# Reshaping a nanobody against a thioredoxin family protein

The target is a thioredoxin family protein from Alcaligenaceae.

Target sequence: MLIQNPSHHASTIANKLHDPDVWLVACYCAQWCGTCKEYFDAFKELSHRFPKHLFVWVDIEDDPELLDDIDIENFPTLLIQIEGKNHFFGTMLPYISHLERILQSIRPTDPARPDGPAAFTRLIQQA

Starting nanobody, numbered sequentially along the chain: QVQLQESGGGLVQAGGSLRLSCAASGNTSFIRGMGWYRQAPGKEREFVAAIFRLGSTYYADSVKGRFTISRDNAKNTVYLQMNSLKPEDTAVYYCASISREYWGQGTQVTVSS

A model of the two together, with the target as the first chain:
Amino acid sequence: MLIQNPSHHASTIANKLHDPDVWLVACYCAQWCGTCKEYFDAFKELSHRFPKHLFVWVDIEDDPELLDDIDIENFPTLLIQIEGKNHFFGTMLPYISHLERILQSIRPTDPARPDGPAAFTRLIQQA
Amino acid sequence: QVQLQESGGGLVQAGGSLRLSCAASGNTSFIRGMGWYRQAPGKEREFVAAIFRLGSTYYADSVKGRFTISRDNAKNTVYLQMNSLKPEDTAVYYCASISREYWGQGTQVTVSS
């Protein structure tokens, strides 16, 4: 499931992420960035291959509150959260196979990362 | 609140140069970056350039190599150096925060052939 304009779908996102088996896969991008334009279709296609998880496209101009207090200046930047905890956060080369491999390699029991944005459900309630 | 004020627009011959300024005042600590947009008569407003808080810069394809965005943090001012101007660069140029929450009033740039 892919959501664009996440601030317009806050209740849907919160309901989906209440299930601990549903992972958040968010991509931070800007509409005027050519790399983002190339990456979007592949990100959407990948979302169909992981139908249990919630894929979210975050435009940094439209939904700036979803960046938390973090400066995201390079695109695409990916965030993977499991039960509101960060399991991946970083800028990625715009090759969808890299994201696919990360999604296939993460174990929910792996230690959460020490930094990155707060839980996405918390950020979207603030928007 | 943040106030943005553009200056530096005017009339210039094709091939000429102009430097636009955008002075920011108010509570600017929450601004992630600043950008320039332009709107020609009868067209939609379009992105020109952006500079982010950590220094990353971006340009529309139509202006790459001709325009340079920079800033002076001490003055809370962002600049757009426009070189090799073309008649198609004629527009009202707006300064804005990256979130597009704050906008300046606009400054007219007219490039004559």
């Amino acid at each position: 499931m892919l959501i664009q304009n996440p601030s317009h779908h806050a209740s849907t996102i919160a309901n989906k992420l209440h299930d601990p088996d549903v992972w958040l896969v968010a991509c931070y991008c800007a509409q005027w960035c050519g790399t983002c334009k190339e990456y979007f279709d592949a990100f959407k296609e990948l979302s169909h291959r992981f139908p249990k998880h919630l894929f979210v496209w975050v435009d940094i101009e439209d939904d700036p509150e979803l960046l938390d207090d973090i400066d995201i200046e390079n695109f695409p930047t990916l965030l993977i959260q499991i039960e509101g905890k960060n399991h991946f956060f970083g800028t990625m080369l715009p090759y969808i196979s890299h994201l696919e491999r990360i999604l296939q390699s993460i174990r929910p029991t792996d230690p959460a990362r020490p930094d990155g944005p707060a839980a996405f459900t918390r950020l979207i309630q603030q928007a | 609140q943040v106030q943005l004020q553009e200056s530096g627009g005017g009339l210039v011959q094709a091939g000429g140069s102009l430097r636009l300024s955008c002075a920011a005042s108010g509570n600017t600590s929450f601004i992630r970056g600043m950008g320039w947009y332009r709107q020609a008569p009868g067209k939609e407003r379009e992105f020109v350039a952006a500079i982010f808080r950590l220094g990353s810069t971006y340009y529309a394809d139509s202006v790459k190599g001709r325009f340079t965005i920079s800033r002076d943090n001490a003055k809370n001012t962002v600049y757009l150096q426009m070189n090799s101007l073309k008649p198609e660069d004629t527009a009202v140029y707006y300064c804005a925060s990256i979130s597009r929450e704050y906008w300046g009033q606009g400054t007219q740039v007219t490039v004559s052939s």

Every structure and binding outcome here comes from computation, not measurement.

## CDR2 and its surroundings

With F52R/S56T, the binder is predicted to bind far less tightly than the starting design, our first reference. The binder's Phe52 rests against target Trp32, Ile60 and Glu73, and its Ser56 hydrogen-bonds to Glu73. The mutant has no reliable pose. A charge on that largely greasy patch may be costly, though the two replacements cannot be separated.

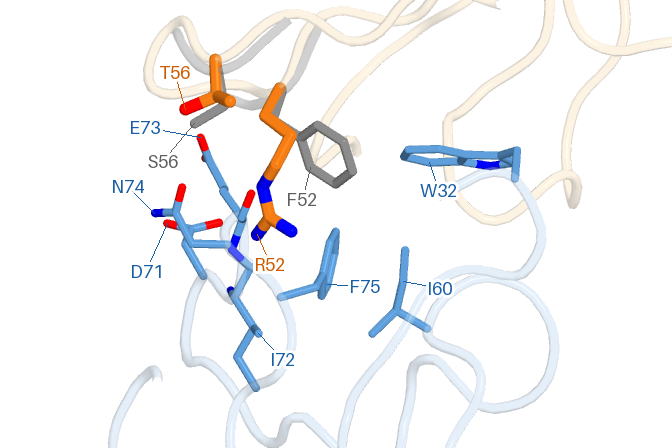
F52R/S56T overlaid on the reference pose near target Trp32, Ile60 and Glu73, with old side chains gray, new ones orange and target residues blue. Throughout, dashed lines are the polar contacts of just the one model drawn; the text counts only contacts that most of the models share.

The expected effect of R53K/Y58W on affinity is detrimental. Binder Arg53 forms a salt bridge with target Asp71, which the shorter lysine only grazes. Trp58 keeps the tyrosine's contacts with target Trp32, Phe75 and the Glu73 backbone, and adds Cys33, so the lost bridge is the likelier culprit.

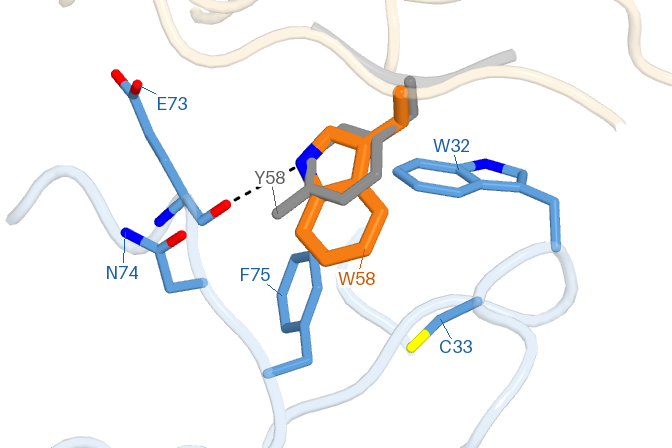
Y58W beside target Trp32, Cys33, Glu73 and Phe75.

In the presence of Y58I, predicted binding is greatly diminished. Isoleucine offers neither the flat ring that binder Tyr58 lays against target Trp32 and Phe75 nor its hydrogen bond, and no dependable pose emerges.

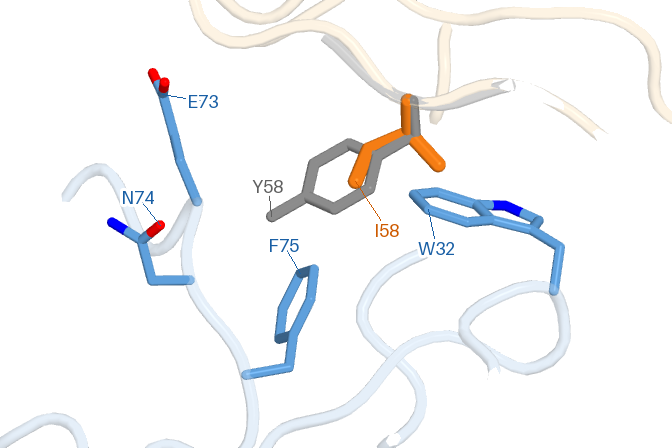
Y58I overlaid on the reference pose near target Trp32 and Phe75.

Against the reference, F52I/S99V is predicted to make a much poorer binder. It removes the binder's Phe52 ring and enlarges Ser99, which sits against target Pro64. Either could spoil the fit, and the complex is too uncertain to say which.

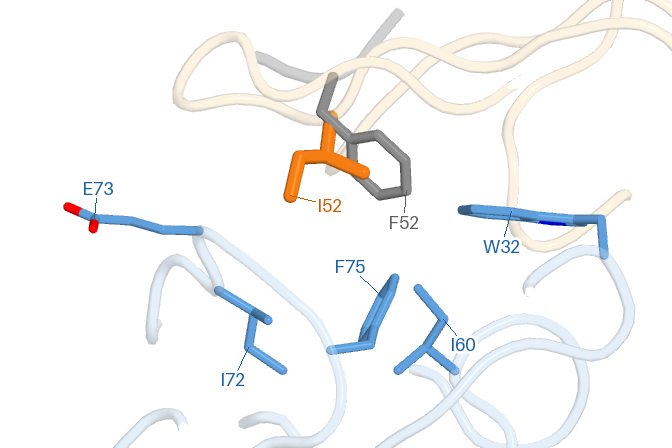
F52I near target Trp32, Ile60 and Glu73.

## Across the CDR loops

The G33I/R100K mutant outperforms the reference in predicted binding. Binder Gly33 has no steady contact, while isoleucine just reaches target Ile60. Lys100 keeps arginine's salt bridge to target Glu61 but gives up the one to Asp62. Nearby, binder Ala50 meets target Trp32, and Phe52 trades Trp32 for Ile72. This repacking may explain the gain, though neither replacement can claim it alone. Both enter the reference.

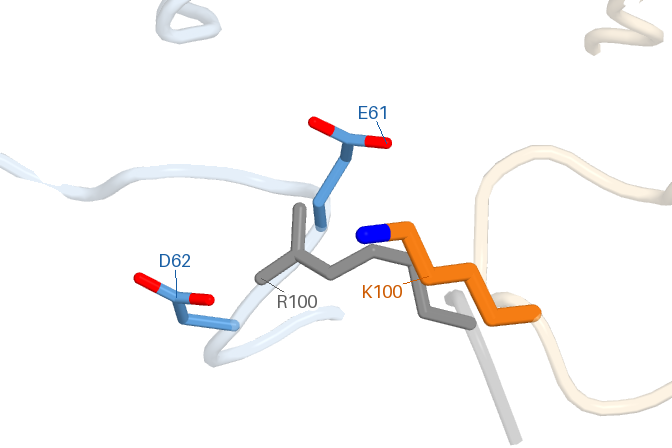
R100K beside target Glu61 and Asp62.

Once Y58F/I98L is introduced, the modelled interaction weakens sharply. In the current reference, binder Tyr58 hydrogen-bonds to target Asn74 and the Phe75 backbone, which phenylalanine cannot do. Leu98 keeps isoleucine's contact with target Glu61 but loses Trp32. The pose shifts, and either loss could be responsible.

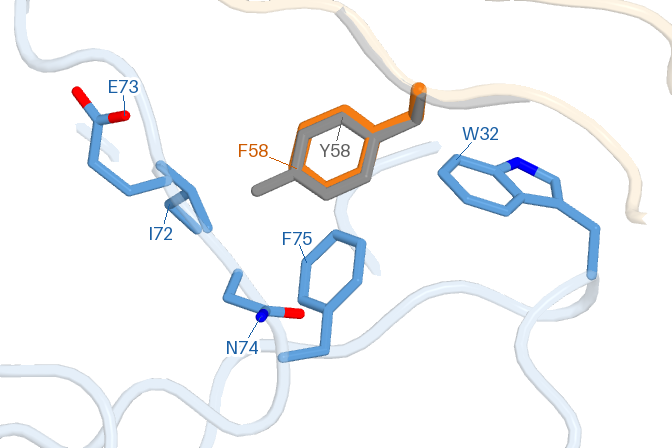
Y58F near target Trp32, Asn74 and Phe75, with the old binder overlaid on the new pose.

With S56V, the binder is predicted to bind more tightly. Its Ser56 hydrogen bond to the target's Glu73 backbone gives way to valine resting against Asn74, and binder Ile98 picks up target Ile60. A snug nonpolar contact seems worth more here than the hydrogen bond. Val56 joins the reference.

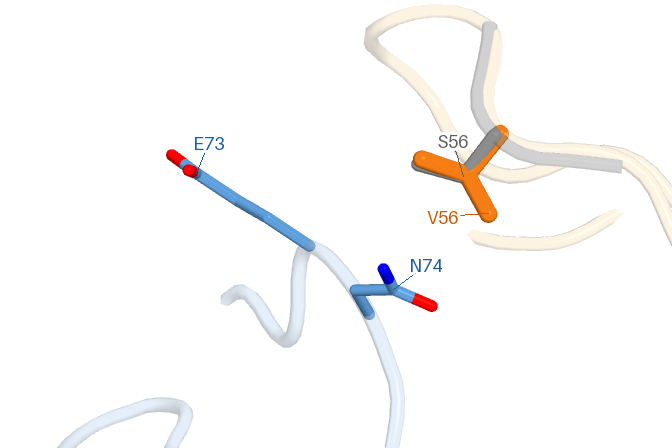
S56V beside target Glu73 and Asn74.

The expected effect of F52Y/I98G on affinity is strongly detrimental. Binder Phe52 now lies along target Ile72 through Phe75, where an added hydroxyl may not fit. Glycine strips away the Ile98 side chain that covers target Trp32, Ile60 and Glu61. The mutant cannot be placed with confidence.

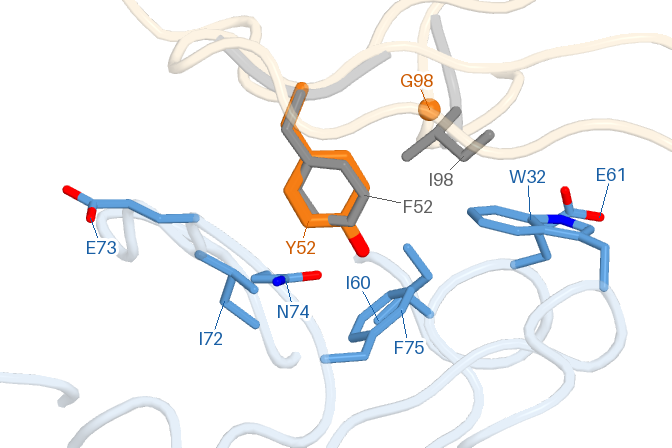
F52Y/I98G overlaid on the reference pose near target Trp32, Ile60, Glu61 and Ile72 through Phe75.

## Along the target's Asp71 to Phe75 loop

In the presence of L54G, modelled binding falls steeply. Binder Leu54 leans on target Glu73, whereas glycine makes only a backbone hydrogen bond to Asp71. The pose slips: binder Phe52 leaves Glu73 and Phe75, and Arg53 switches its salt bridge from Asp71 to Asp69. A side chain at 54 probably helps hold CDR2 in register.

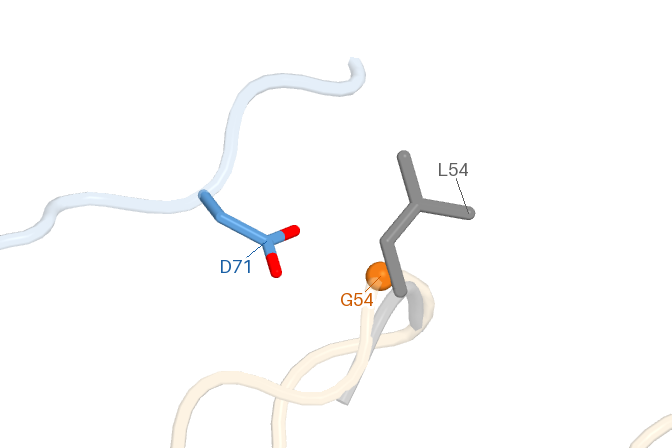
L54G beside target Asp71, with the old binder overlaid on the new pose.

Against the reference, Y58K is predicted to leave a far poorer binder. Lysine still touches target Trp32 and hydrogen-bonds to the Glu73 backbone, but loses tyrosine's contacts with Cys33, Asn74 and Phe75. The binder shifts, suggesting that a flexible chain cannot stand in for the ring.

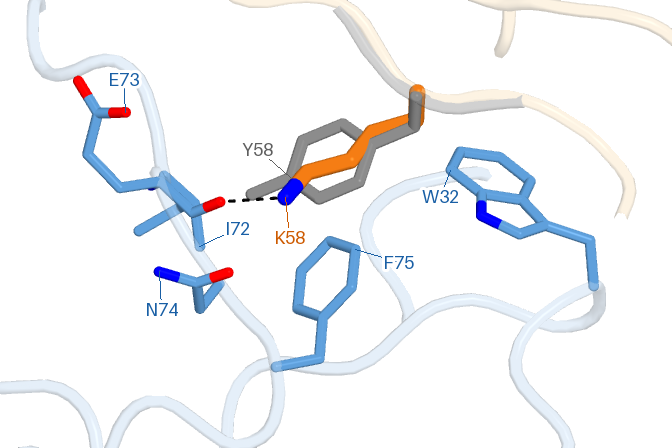
Y58K near target Trp32, Glu73 and Phe75, with the old binder overlaid on the new pose.

The R53H/V56Y mutant underperforms the reference in predicted binding. Short, mostly neutral histidine only brushes target Asp71 and Ile72, forfeiting arginine's salt bridge. Tyr56 meets target Asn74 just as valine does. As with lysine at 53, the missing bridge is a plausible cause, though again not an isolated one.

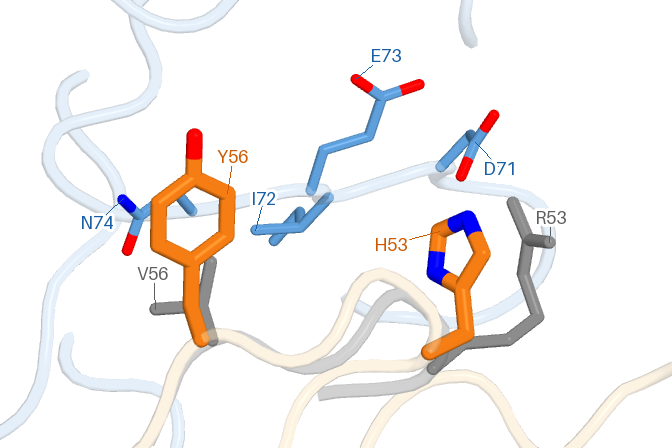
R53H/V56Y near target Asp71, Ile72 and Asn74.

Once Y58H/S99G is introduced, the predicted interaction stays about as strong. Binder His58 keeps a ring against target Trp32 and Phe75, and hydrogen-bonds to the Ile72 backbone instead of Asn74. Gly99 swaps serine's contact with target Pro64 for a backbone hydrogen bond to Glu61. Gains and losses may cancel in this shifted pose, and the reference stays.

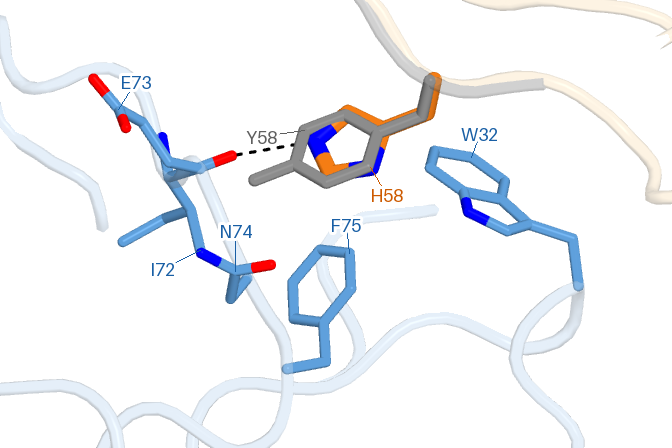
Y58H near target Trp32, Ile72 and Phe75, with the old binder overlaid on the new pose.

With F30I/L54I, the binder is expected to hold the target more tightly. Binder position 30 has no steady contact before or after, and Ile54 rests on target Glu73 as leucine does. The one addition is binder Ile33 meeting target Ile72, so the contacts explain little of the gain. Both replacements carry forward.

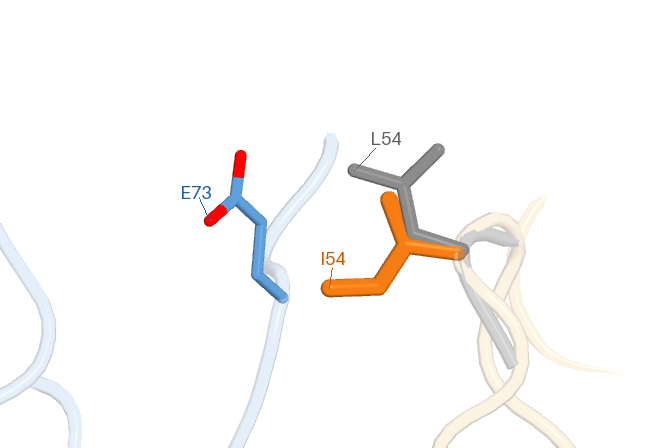
L54I beside target Glu73.

The expected effect of F52W on affinity is severely detrimental. The larger indole replaces the binder's phenyl ring along target Ile72 through Phe75, and no credible pose results. The site seems to need a particular shape, not merely an aromatic group.

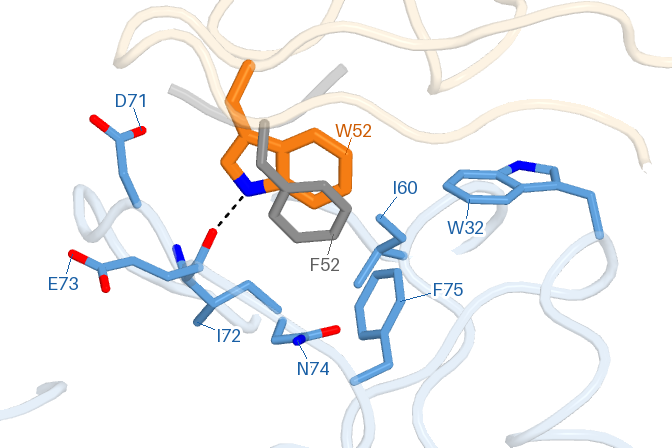
F52W near target Ile72, Glu73, Asn74 and Phe75.

## The acidic patches and their neighbors

In the presence of I54R/K100N, predicted binding is diminished. Binder Arg54 keeps the contact with target Glu73 and adds a salt bridge. Neutral Asn100, however, loses lysine's bridge to target Glu61, and neighboring Ile98 and Ser99 let go of target Ile60 and Pro64. The new bridge apparently cannot make up for a loosened CDR3.

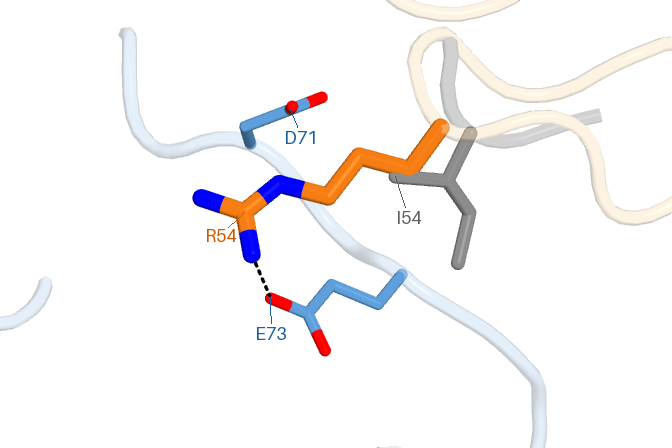
I54R beside target Asp71 and Glu73.

Against the reference, R32K/I98R is predicted to give a much poorer binder. Binder Arg32 lies across target Asp69 and Asp71, holding Asp69 through a salt bridge and a hydrogen bond to its backbone. Lysine keeps the charge with less reach, while Arg98 brings a charge to target Trp32 and Ile60. With no trustworthy pose, either could be at fault.

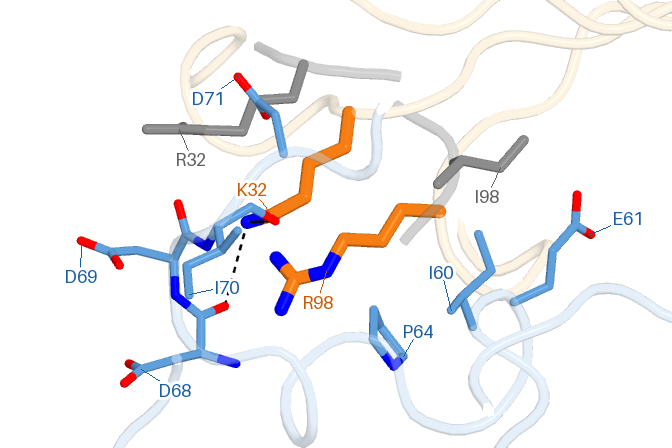
R32K/I98R near target Ile60, Glu61, Asp69 and Asp71.

The R32K/Y58P mutant falls far short of the reference in predicted binding. Binder Lys32 stays near target Asp69 and Asp71 but forms no salt bridge. Pro58, lacking tyrosine's aromatic ring and hydroxyl, leaves target Trp32 and Phe75 for Glu61 and Pro64 as the binder docks in a different way.

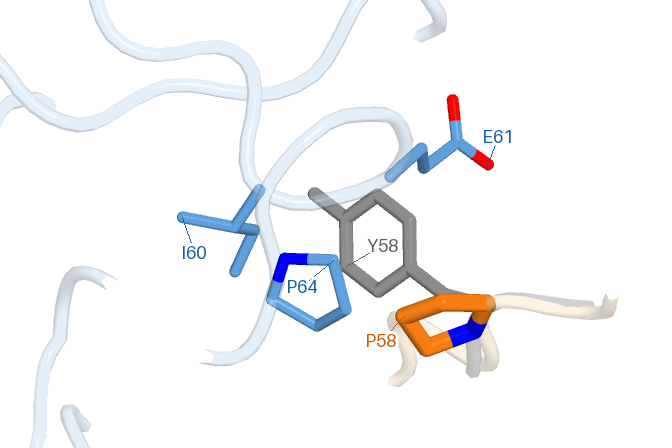
Y58P near target Glu61 and Pro64, with the old binder overlaid on the new pose.

## The whole interface

The best design carries F30I/G33I/L54I/S56V/R100K. It has a confidently modelled interface and is predicted to bind far better than the start.

Final sequence: QVQLQESGGGLVQAGGSLRLSCAASGNTSIIRIMGWYRQAPGKEREFVAAIFRIGVTYYADSVKGRFTISRDNAKNTVYLQMNSLKPEDTAVYYCASISKEYWGQGTQVTVSS

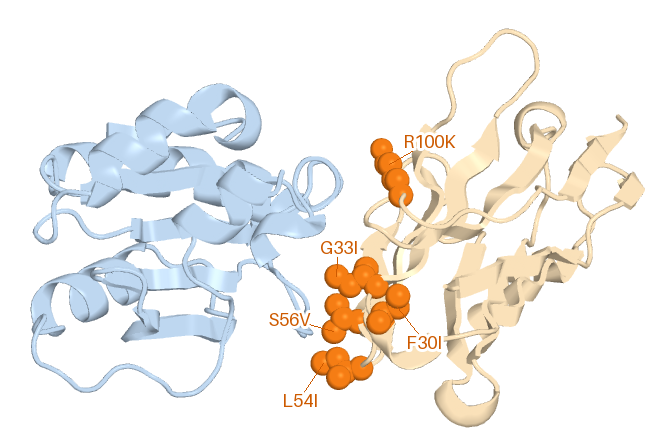
The final complex, with the target pale blue, the binder pale orange and side chains that differ from the start as orange spheres.

The predictions favor two binder rings on the target's Ile72 to Phe75 stretch and nearby Trp32. Position 52 prefers phenylalanine, since every mutant that changes it fares far worse. Position 58 seems to need a ring that can hydrogen-bond: tyrosine, or perhaps histidine, which holds level alongside Gly99.

Around these, the models favor nonpolar binder side chains: Ile33 against target Ile72, Ile54 against Glu73, Val56 against Asn74, and Ile98 across Trp32, Ile60 and Glu61, with Phe47 and Ala50 also covering Trp32. Positive charges suit the acidic patches, with binder Arg32 at target Asp69, Arg53 at Asp71 and Lys100 at Glu61, which also hydrogen-bonds to binder Tyr37.

The clearest things to avoid are extra bulk at binder position 52, a nonaromatic residue at 58 and glycine at 54. Changing Ile98 or giving up any of those three salt bridges also looks costly, though that evidence comes only from paired replacements.